Designing an antibody Fv against a Clostridium ABM domain-containing protein

The starting design is an antibody Fv that sits across a helix, a loop and a strand of its target, an ABM domain-containing protein from Clostridium.

Target: MIIITAKSIVKQDKIDEFINLAKELVKKSVKESGCISYNLYQDINYENMFTFIEEWESKKAIKSHNDSDHFKTIVPELEKLREKSADINLYKKI

Starting design: VH: QVQLQESGPELVKPGASVKISCKASGYNINDSKMSWVKQSNGKSLEWIGIIFPEFGIINYNQKFKGKATLTVDQASSTAYMQLNSLTSEDSAVYYCVRTDTKKNNQIYWGQGTTLTVSS VL: DIVLTQSPSSIYASLGERVTLTCKASQDVGGYLNWFQQKPGKSPKTLIYRTTNLADGVPSRFSGGGSGQDYSLTISSLEFEDIGIYYCLQNKGMTFTFGGGTRLEIK

Computed backbone of the complex, before any changes:
């Protein structure tokens, strides 16, 4: 099991647009083979800070996700809405 | 010993594309994150992006989205960076940078590739 | 993006002197802070990785320290070959960012 966290700092005037697109990404990603969970979280203190927390069965599942139509369609649009590059971290369960 | 060998110097015209390679010997590219760095005028360093081949994850500096494309050929243990729509502002030295994810994230630098974009 | 602020921007020091460079991160980088040296016309060379680890072939007069947001590079006894520009670099997660550099000269 591999966990990915992806933190985004969103442009202040683009928050609602980001949420709508990100929810569509979540909806499509949870249906993928090897996706254990895929959720979007908003920071309690900073309304424009969001984190995807993803759980994947394998490296192959992650590669398939990154090659998916919904990833290739939605993620570039999310990237336009951020102020900065995403903060991405990977974890193994101990 | 670990060696990072970048492709040689490039002289190109504005509007063209270029693909710079970084071939590794002495390591498995799947044990690495491969980064690319632009250095202008021997001073200013800018991170372009990073690819983690083990997971197929790529992250770009926002400034270089659409300018740079990072790929890896695992069979040849070679990382590539393609730069598109070249202008004189793209003239710089480009480094590939390896982070060894299996040995405490030690960092190794390529020798650099000089790119000159001129009319 | 994580911003790294190096200080000082330049150092003029005597042979044998102890020299300390600092690097302050805009947020906690979890010890994923590295130092490298670049001489004119040469590729960068890693000195320290992960805060305190000495890279292969680097003299023991180089040491690194710090935690959280505050990091340092120390040269215990300056030698002529240490002239160059020193940079800090953070590689936490899937980003790189660089300090602005410290130019080291011998007077």
């Amino acid at each position: 099991m591999i966990i990915i966290t992806a933190k985004s700092i969103v442009k202040q005037d683009k928050i609602d647009e980001f949420i709508n697109l990100a929810k569509e990404l979540v909806k499509k990603s949870v249906k993928e083979s090897g996706c254990i969970s895929y959720n979007l979280y908003q920071d309690i203190n900073y309304e424009n800070m969001f984190t995807f927390i993803e759980e994947w069965e394998s490296k192959k599942a992650i590669k398939s996700h990154n090659d998916s139509d919904h990833f290739k369609t939605i993620v570039p649009e999310l990237e336009k809405l951020r102020e900065k590059s995403a903060d991405i971290n990977l974890y193994k369960k101990i | 010993q670990v060696q990072l060998q970048e492709s040689g110097p490039e002289l190109v015209k504005p509007g063209a594309s270029v693909k710079i390679s970084c071939k590794a010997s002495g390591y498995n590219i799947n044990d690495s994150k491969m980064s690319w760095v632009k250095q202008s005028n021997g001073k200013s360093l800018e991170w372009i992006g990073i690819i983690f081949p083990e997971f197929g994850i790529i992250n770009y500096n926002q400034k270089f989205k659409g300018k740079a494309t990072l790929t890896v050929d695992q069979a040849s243990s070679t990382a590539y960076m393609q730069l598109n729509s070249l202008t004189s502002e793209d003239s710089a030295v480009y480094y590939c940078v390896r982070t060894d994810t299996k040995k405490n994230n030690q960092i190794y630098w390529g020798q650099g590739t000089t790119l000159t974009v001129s009319s | 993006d994580i911003v790294l602020t190096q200080s000082p921007s330049s150092i003029y020091a005597s042979l044998g002197e102890r020299v300390t460079l600092t690097c302050k991160a805009s947020q906690d980088v979890g010890g994923y802070l590295n130092w490298f040296q670049q001489k004119p016309g040469k590729s960068p060379k890693t000195l320290i990785y992960r805060t305190t680890n000495l890279a292969d072939g680097v003299p023991s007069r180089f040491s690194g320290g710090g935690s959280g947001q505050d990091y340092s590079l120390t040269i215990s006894s300056l030698e002529f070959e240490d002239i160059g520009i020193y940079y800090c670099l953070q590689n936490k997660g899937m980003t790189f960012t660089f300090g602005g550099g410290t130019r080291l000269e011998i007077k």

All structures and binding effects here are computed; none is measured. Binder residues carry HC (heavy chain) or LC (light chain), target residues carry no prefix, and numbering is sequential along each chain.

CDR-H2 supplies most contacts. HC Glu54 forms a salt bridge with Lys59, HC Phe55 and HC Ile57 pack against Ile62 and Leu90, and HC Asn59 hydrogen-bonds to the Ala86 backbone. Framework residues reach Glu79 and Ser85, while LC Met94 in CDR-L3 rests on Ile88.

1. The first variant has valine in place of HC Phe55, which packs against Ile2, Lys59, Ile62 and Leu90, and asparagine in place of LC Tyr32, a CDR-L1 residue without steady target contact. The short version: likely better binding, so both mutations are kept. HC Val55 retains all those neighbors but Ile2 and takes over a backbone hydrogen bond to Asn66 from HC Gly56. A smaller side chain may seat the loop better, though LC Asn32, still without steady contact, could contribute indirectly.

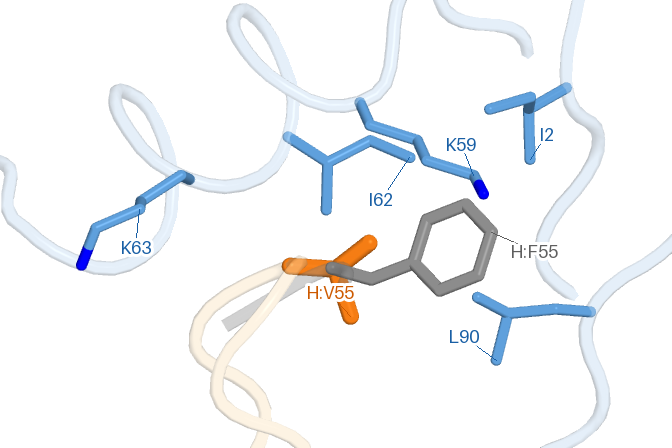
Valine in place of HC Phe55 near Ile2, Lys59, Ile62 and Leu90, with the old side chain gray, the new one orange and target residues blue. The close-ups each come from a single predicted structure, whose polar contacts are dashed; the description keeps to bonds found in a majority of the models.

2. Next come alanine in place of HC Pro53, which grazes Lys63, and valine in place of HC Ile57, which now packs against Ile88. By the model's reckoning, this variant binds far more weakly than the best design so far. No reliable placement emerges; losing proline's rigidity or shortening the hydrophobic contact could be responsible.

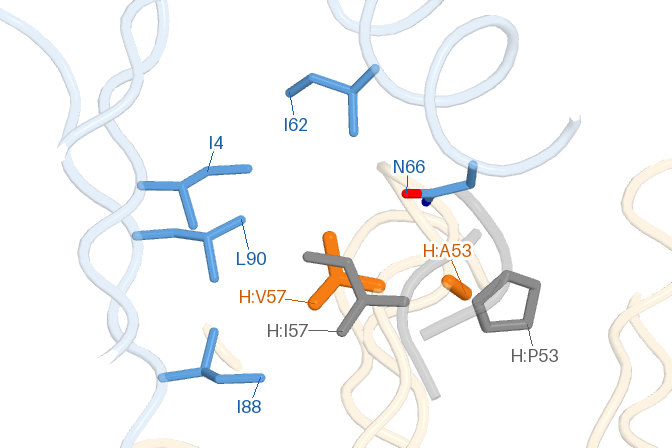
HC Ala53 and HC Val57 with Ile62, Asn66, Ile88 and Leu90.

3. This variant carries arginine in place of HC Glu54, the salt-bridge partner of Lys59, and tyrosine in place of LC Gly93, which brushes Ile88 and Asn89. The predicted consequence is that binding worsens greatly. The pose is uncertain, but arginine would put like charges together, and tyrosine may crowd the strand.

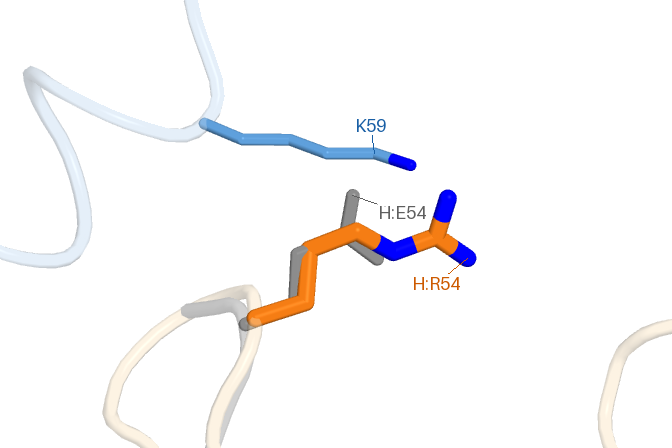
HC Arg54 with Lys59, laid onto the earlier design's pose.

4. Here we try aspartate in place of HC Phe52, isoleucine in place of HC Val55 and tyrosine in place of HC Asn59. The originals respectively skim Leu90, pack against the helix and Leu90, and bond to Ala86 while touching Ile88. In short, binding is likely much worse. With no dependable pose, charge near Leu90 and a lost hydrogen bond are only suspects.

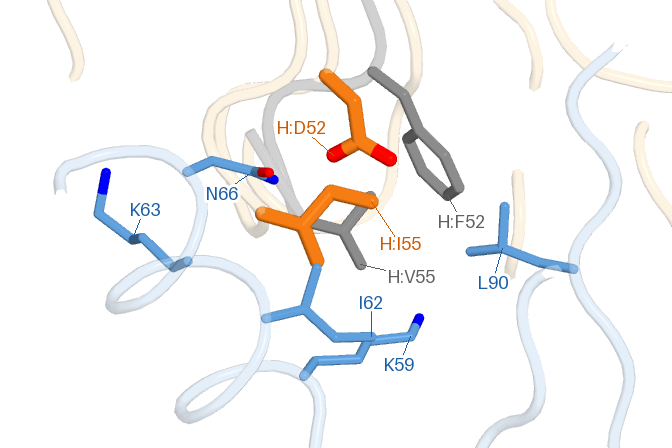
HC Ile55 and HC Asp52 with Lys59, Ile62, Asn66 and Leu90.

5. We put valine in place of HC Phe52, lightly touching Leu90, and serine in place of LC Lys92, lightly touching Asn89. The model rates this variant a far weaker binder and cannot place it securely. Such slight contacts do not explain the loss; perhaps these residues support their own loops.

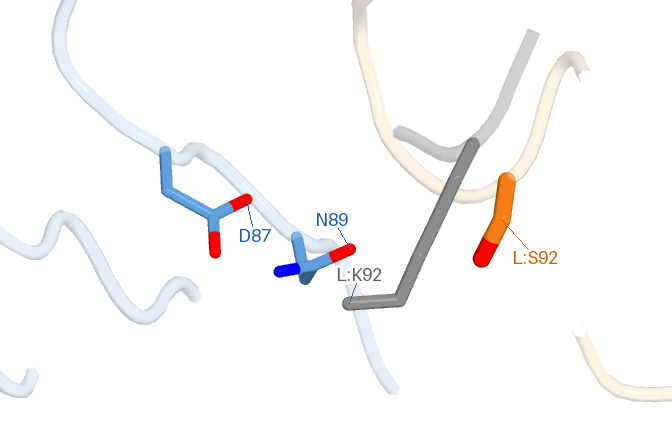
LC Ser92 with Asp87 and Asn89.

6. This variant has tryptophan in place of HC Glu54, which pairs with Lys59, and phenylalanine in place of HC Val55, which lies against Lys59, Ile62 and Leu90. For this pair, computed binding falls sharply, leaving the pose unresolved. Tryptophan cannot form the salt bridge, and neighboring aromatic rings may crowd the helix.

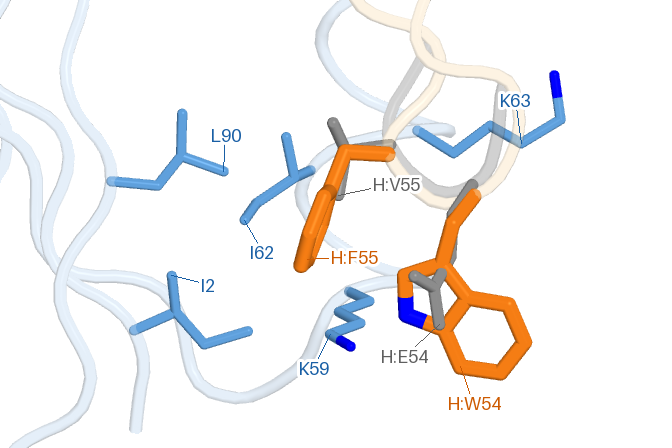
HC Trp54 and HC Phe55 with Lys59, Ile62 and Leu90, laid onto the earlier design's pose.

7. Now we take tryptophan in place of HC Phe52, aspartate in place of HC Glu54 and histidine in place of HC Ile57. The originals meet Leu90 (faintly), Lys59 and Ile88, respectively. The upshot is likely far worse binding, with no trustworthy pose. Aspartate keeps the charge but shortens its reach, and polar histidine may suit Ile88 poorly.

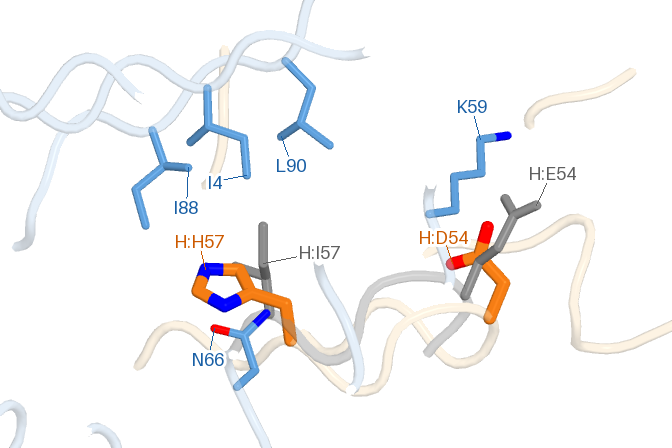
HC His57 and HC Asp54 with Lys59, Ile88 and Leu90, laid onto the earlier design's pose.

8. The mutations are phenylalanine in place of HC Val55, against the helix; glycine in place of LC Lys92, grazing Asn89; and phenylalanine in place of LC Met94, which packs against Ile88 and bonds to it backbone to backbone. As modelled, the variant binds much more weakly than the best design so far. Its placement is unclear. Glycine may loosen CDR-L3, but no mutation can be singled out.

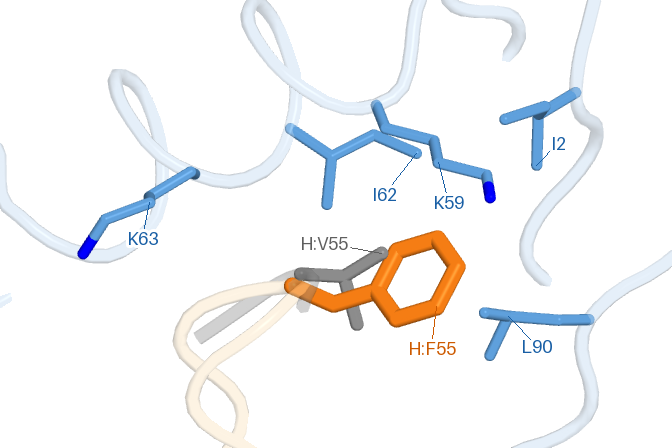
HC Phe55 with Ile2, Lys59, Ile62 and Leu90.

9. Consider glutamate in place of HC Gly56, just touching Asn66, and lysine in place of LC Gly93, just touching Ile88 and Asn89. The expected effect is a steep drop in binding. The model settles on no pose; long, charged side chains may not fit where the glycines sit.

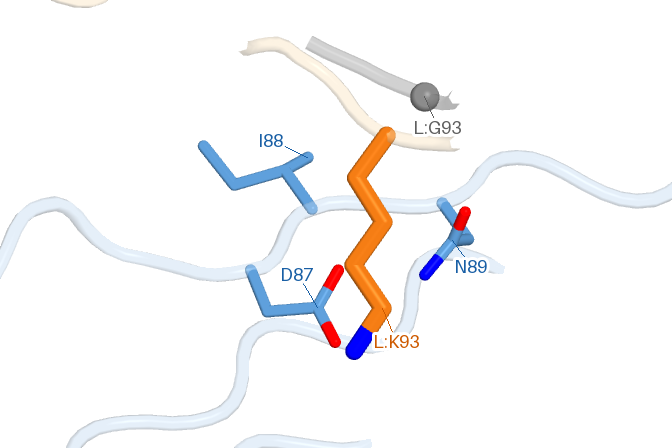
LC Lys93 with Asp87, Ile88 and Asn89, laid onto the earlier design's pose.

10. This variant uses isoleucine in place of HC Val55, nestled against Lys59, Ile62 and Leu90, and asparagine in place of LC Lys92, at the edge of Asn89. Briefly put, binding is likely far worse. No convincing pose appears. Even one extra carbon may disturb the fit, although the loss of LC Lys92 also recurs from variants 5 and 8.

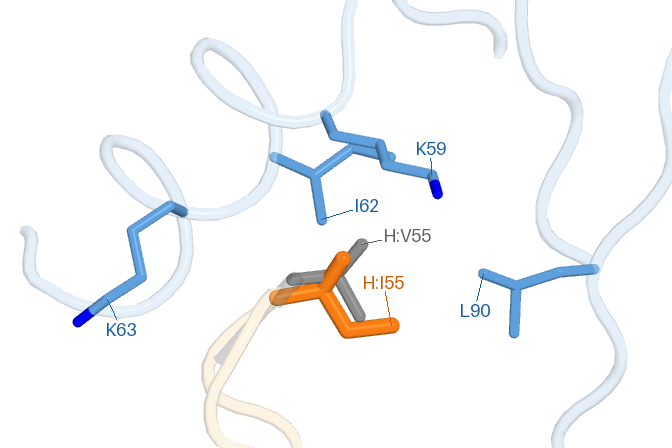
HC Ile55 with Lys59, Ile62, Lys63 and Leu90.

11. We introduce asparagine in place of HC Ser32, a CDR-H1 residue lacking steady contact; serine in place of HC Gly56, which brushes Asn66; and phenylalanine in place of LC Met94, which packs and bonds with Ile88. The model judges this a far stronger binder, and all three mutations carry forward. HC Ser56 hydrogen-bonds to Lys63 and Asp67, as a small hydroxyl can both accept and donate. LC Phe94 loses the backbone bond but covers Ile88 and Leu90, while HC Asn32 makes no steady contact. Both new interactions plausibly help, though LC Phe94 was not sufficient in variant 8.

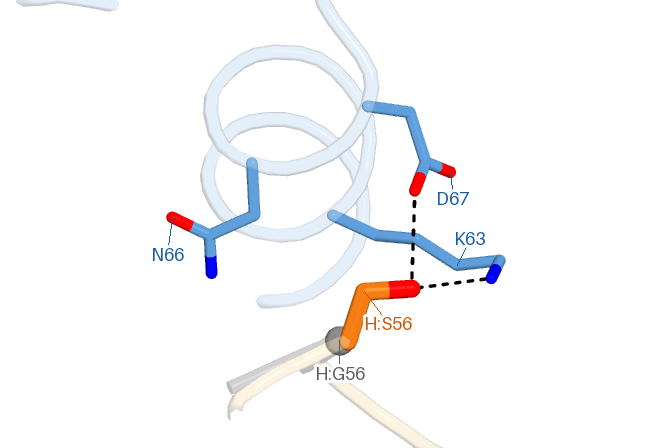
HC Ser56 with Lys63, Asn66 and Asp67.

12. Next are leucine in place of HC Ile57, which contacts Ile88, and arginine in place of LC Phe94, which covers Ile88 and Leu90. With these mutations, predicted binding worsens markedly against the best design so far. The pose is in doubt; arginine probably brings unwelcome charge to a hydrophobic patch, and leucine's different branching may matter too.

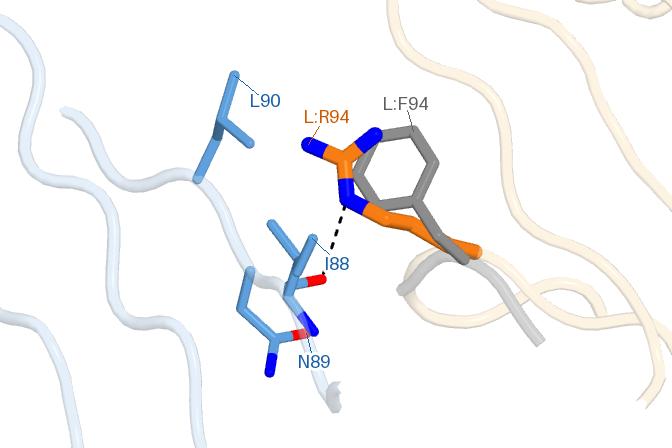
LC Arg94 with Ile88, Asn89 and Leu90.

13. In CDR-L3 we place aspartate in place of LC Asn91, which has no steady contact, and isoleucine in place of LC Thr95, which skims Ala86. The short version: likely better binding, and both mutations stay. LC Ile95 lightly touches Ser85, Ala86 and Asp87, while LC Asp91 still lacks steady contact. These faint contacts explain little; the loop may simply sit better.

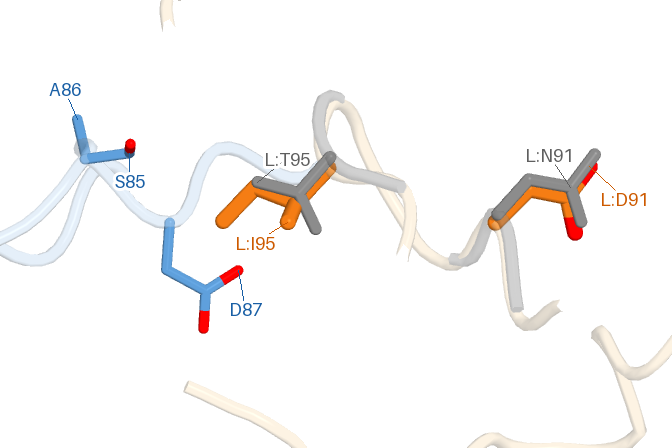
LC Ile95 and LC Asp91 with Ser85, Ala86 and Asp87.

14. This variant has tryptophan in place of LC Phe94, lying on Ile88 and Leu90, and glutamine in place of LC Ile95, brushing Ser85 through Asp87. By the model's reckoning, it binds far more weakly than the best design so far. It has no secure placement. The larger ring may not fit, or glutamine may unsettle the loop.

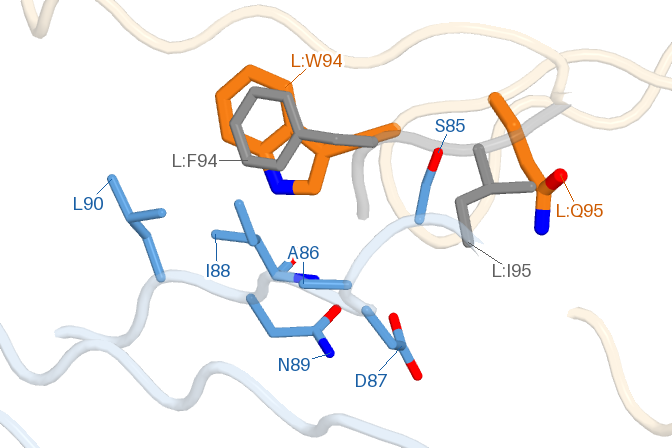
LC Trp94 and LC Gln95 with Ser85, Ala86, Asp87, Ile88 and Leu90.

15. Here we have aspartate in place of HC Glu54, aspartate in place of LC Phe94 and methionine in place of LC Ile95. The originals respectively pair with Lys59, cover Ile88 and Leu90, and graze Ser85 through Asp87. The computed consequence is much poorer binding, without a reliable pose. A shortened salt-bridge partner and charge on the hydrophobic patch are both plausible causes.

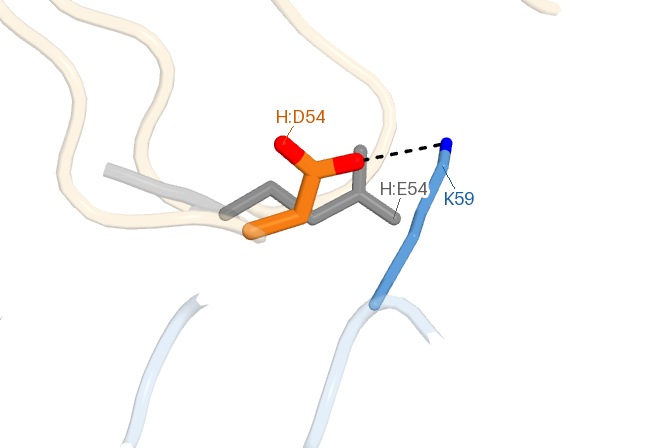
HC Asp54 with Lys59.

16. We try leucine in place of HC Val55, tyrosine in place of HC Ser56 and valine in place of HC Ile57. The originals respectively pack against Lys59 and Ile62, bond to Lys63 and Asp67, and touch Ile88. In brief, binding is likely far worse. The pose is undetermined, but tyrosine probably cannot put its hydroxyl where serine does, and both aliphatic contacts change shape.

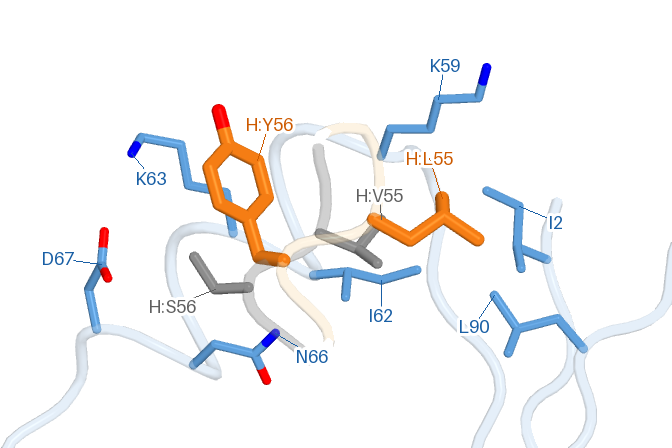
HC Leu55, HC Tyr56 and their surroundings, including Lys59, Ile62, Lys63 and Asp67.

The best design overall is variant 13, with a confidently modelled interface and far better predicted binding than the start. It carries HC Asn32, HC Val55, HC Ser56, LC Asn32, LC Asp91, LC Phe94 and LC Ile95.

Final design: VH: QVQLQESGPELVKPGASVKISCKASGYNINDNKMSWVKQSNGKSLEWIGIIFPEVSIINYNQKFKGKATLTVDQASSTAYMQLNSLTSEDSAVYYCVRTDTKKNNQIYWGQGTTLTVSS VL: DIVLTQSPSSIYASLGERVTLTCKASQDVGGNLNWFQQKPGKSPKTLIYRTTNLADGVPSRFSGGGSGQDYSLTISSLEFEDIGIYYCLQDKGFIFTFGGGTRLEIK

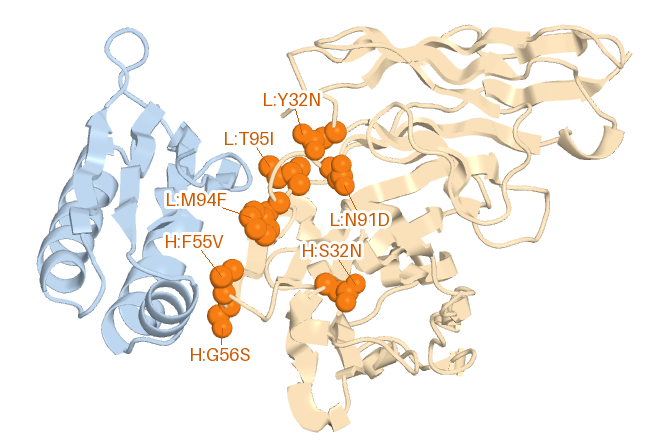
The whole final complex, with the target pale blue, the binder pale orange and side chains that differ from the start as orange spheres.

What does this target want? Since no mutation is tested alone, each preference is an inference. Along the helix, the predictions favor glutamate at HC 54 for Lys59, compact valine at HC 55 against Lys59 and Ile62, and a small hydroxyl at HC 56 for Lys63 and Asp67. Along the strand, they favor hydrophobic cover: isoleucine at HC 57 on Ile88, and phenylalanine at LC 94 on Ile88 and Leu90. They retain the hydrogen bonds from HC Asn59, HC Tyr60 and HC Gln62 to the target's loop, and the salt bridge from HC Lys65 to Glu79, despite the like charge of nearby Arg82. They disfavor replacing HC Glu54, bulk at HC 55, HC 56 or LC 93, and charge at LC 94, and they counsel caution with HC Phe52, HC Pro53 and LC Lys92, however lightly these touch the target.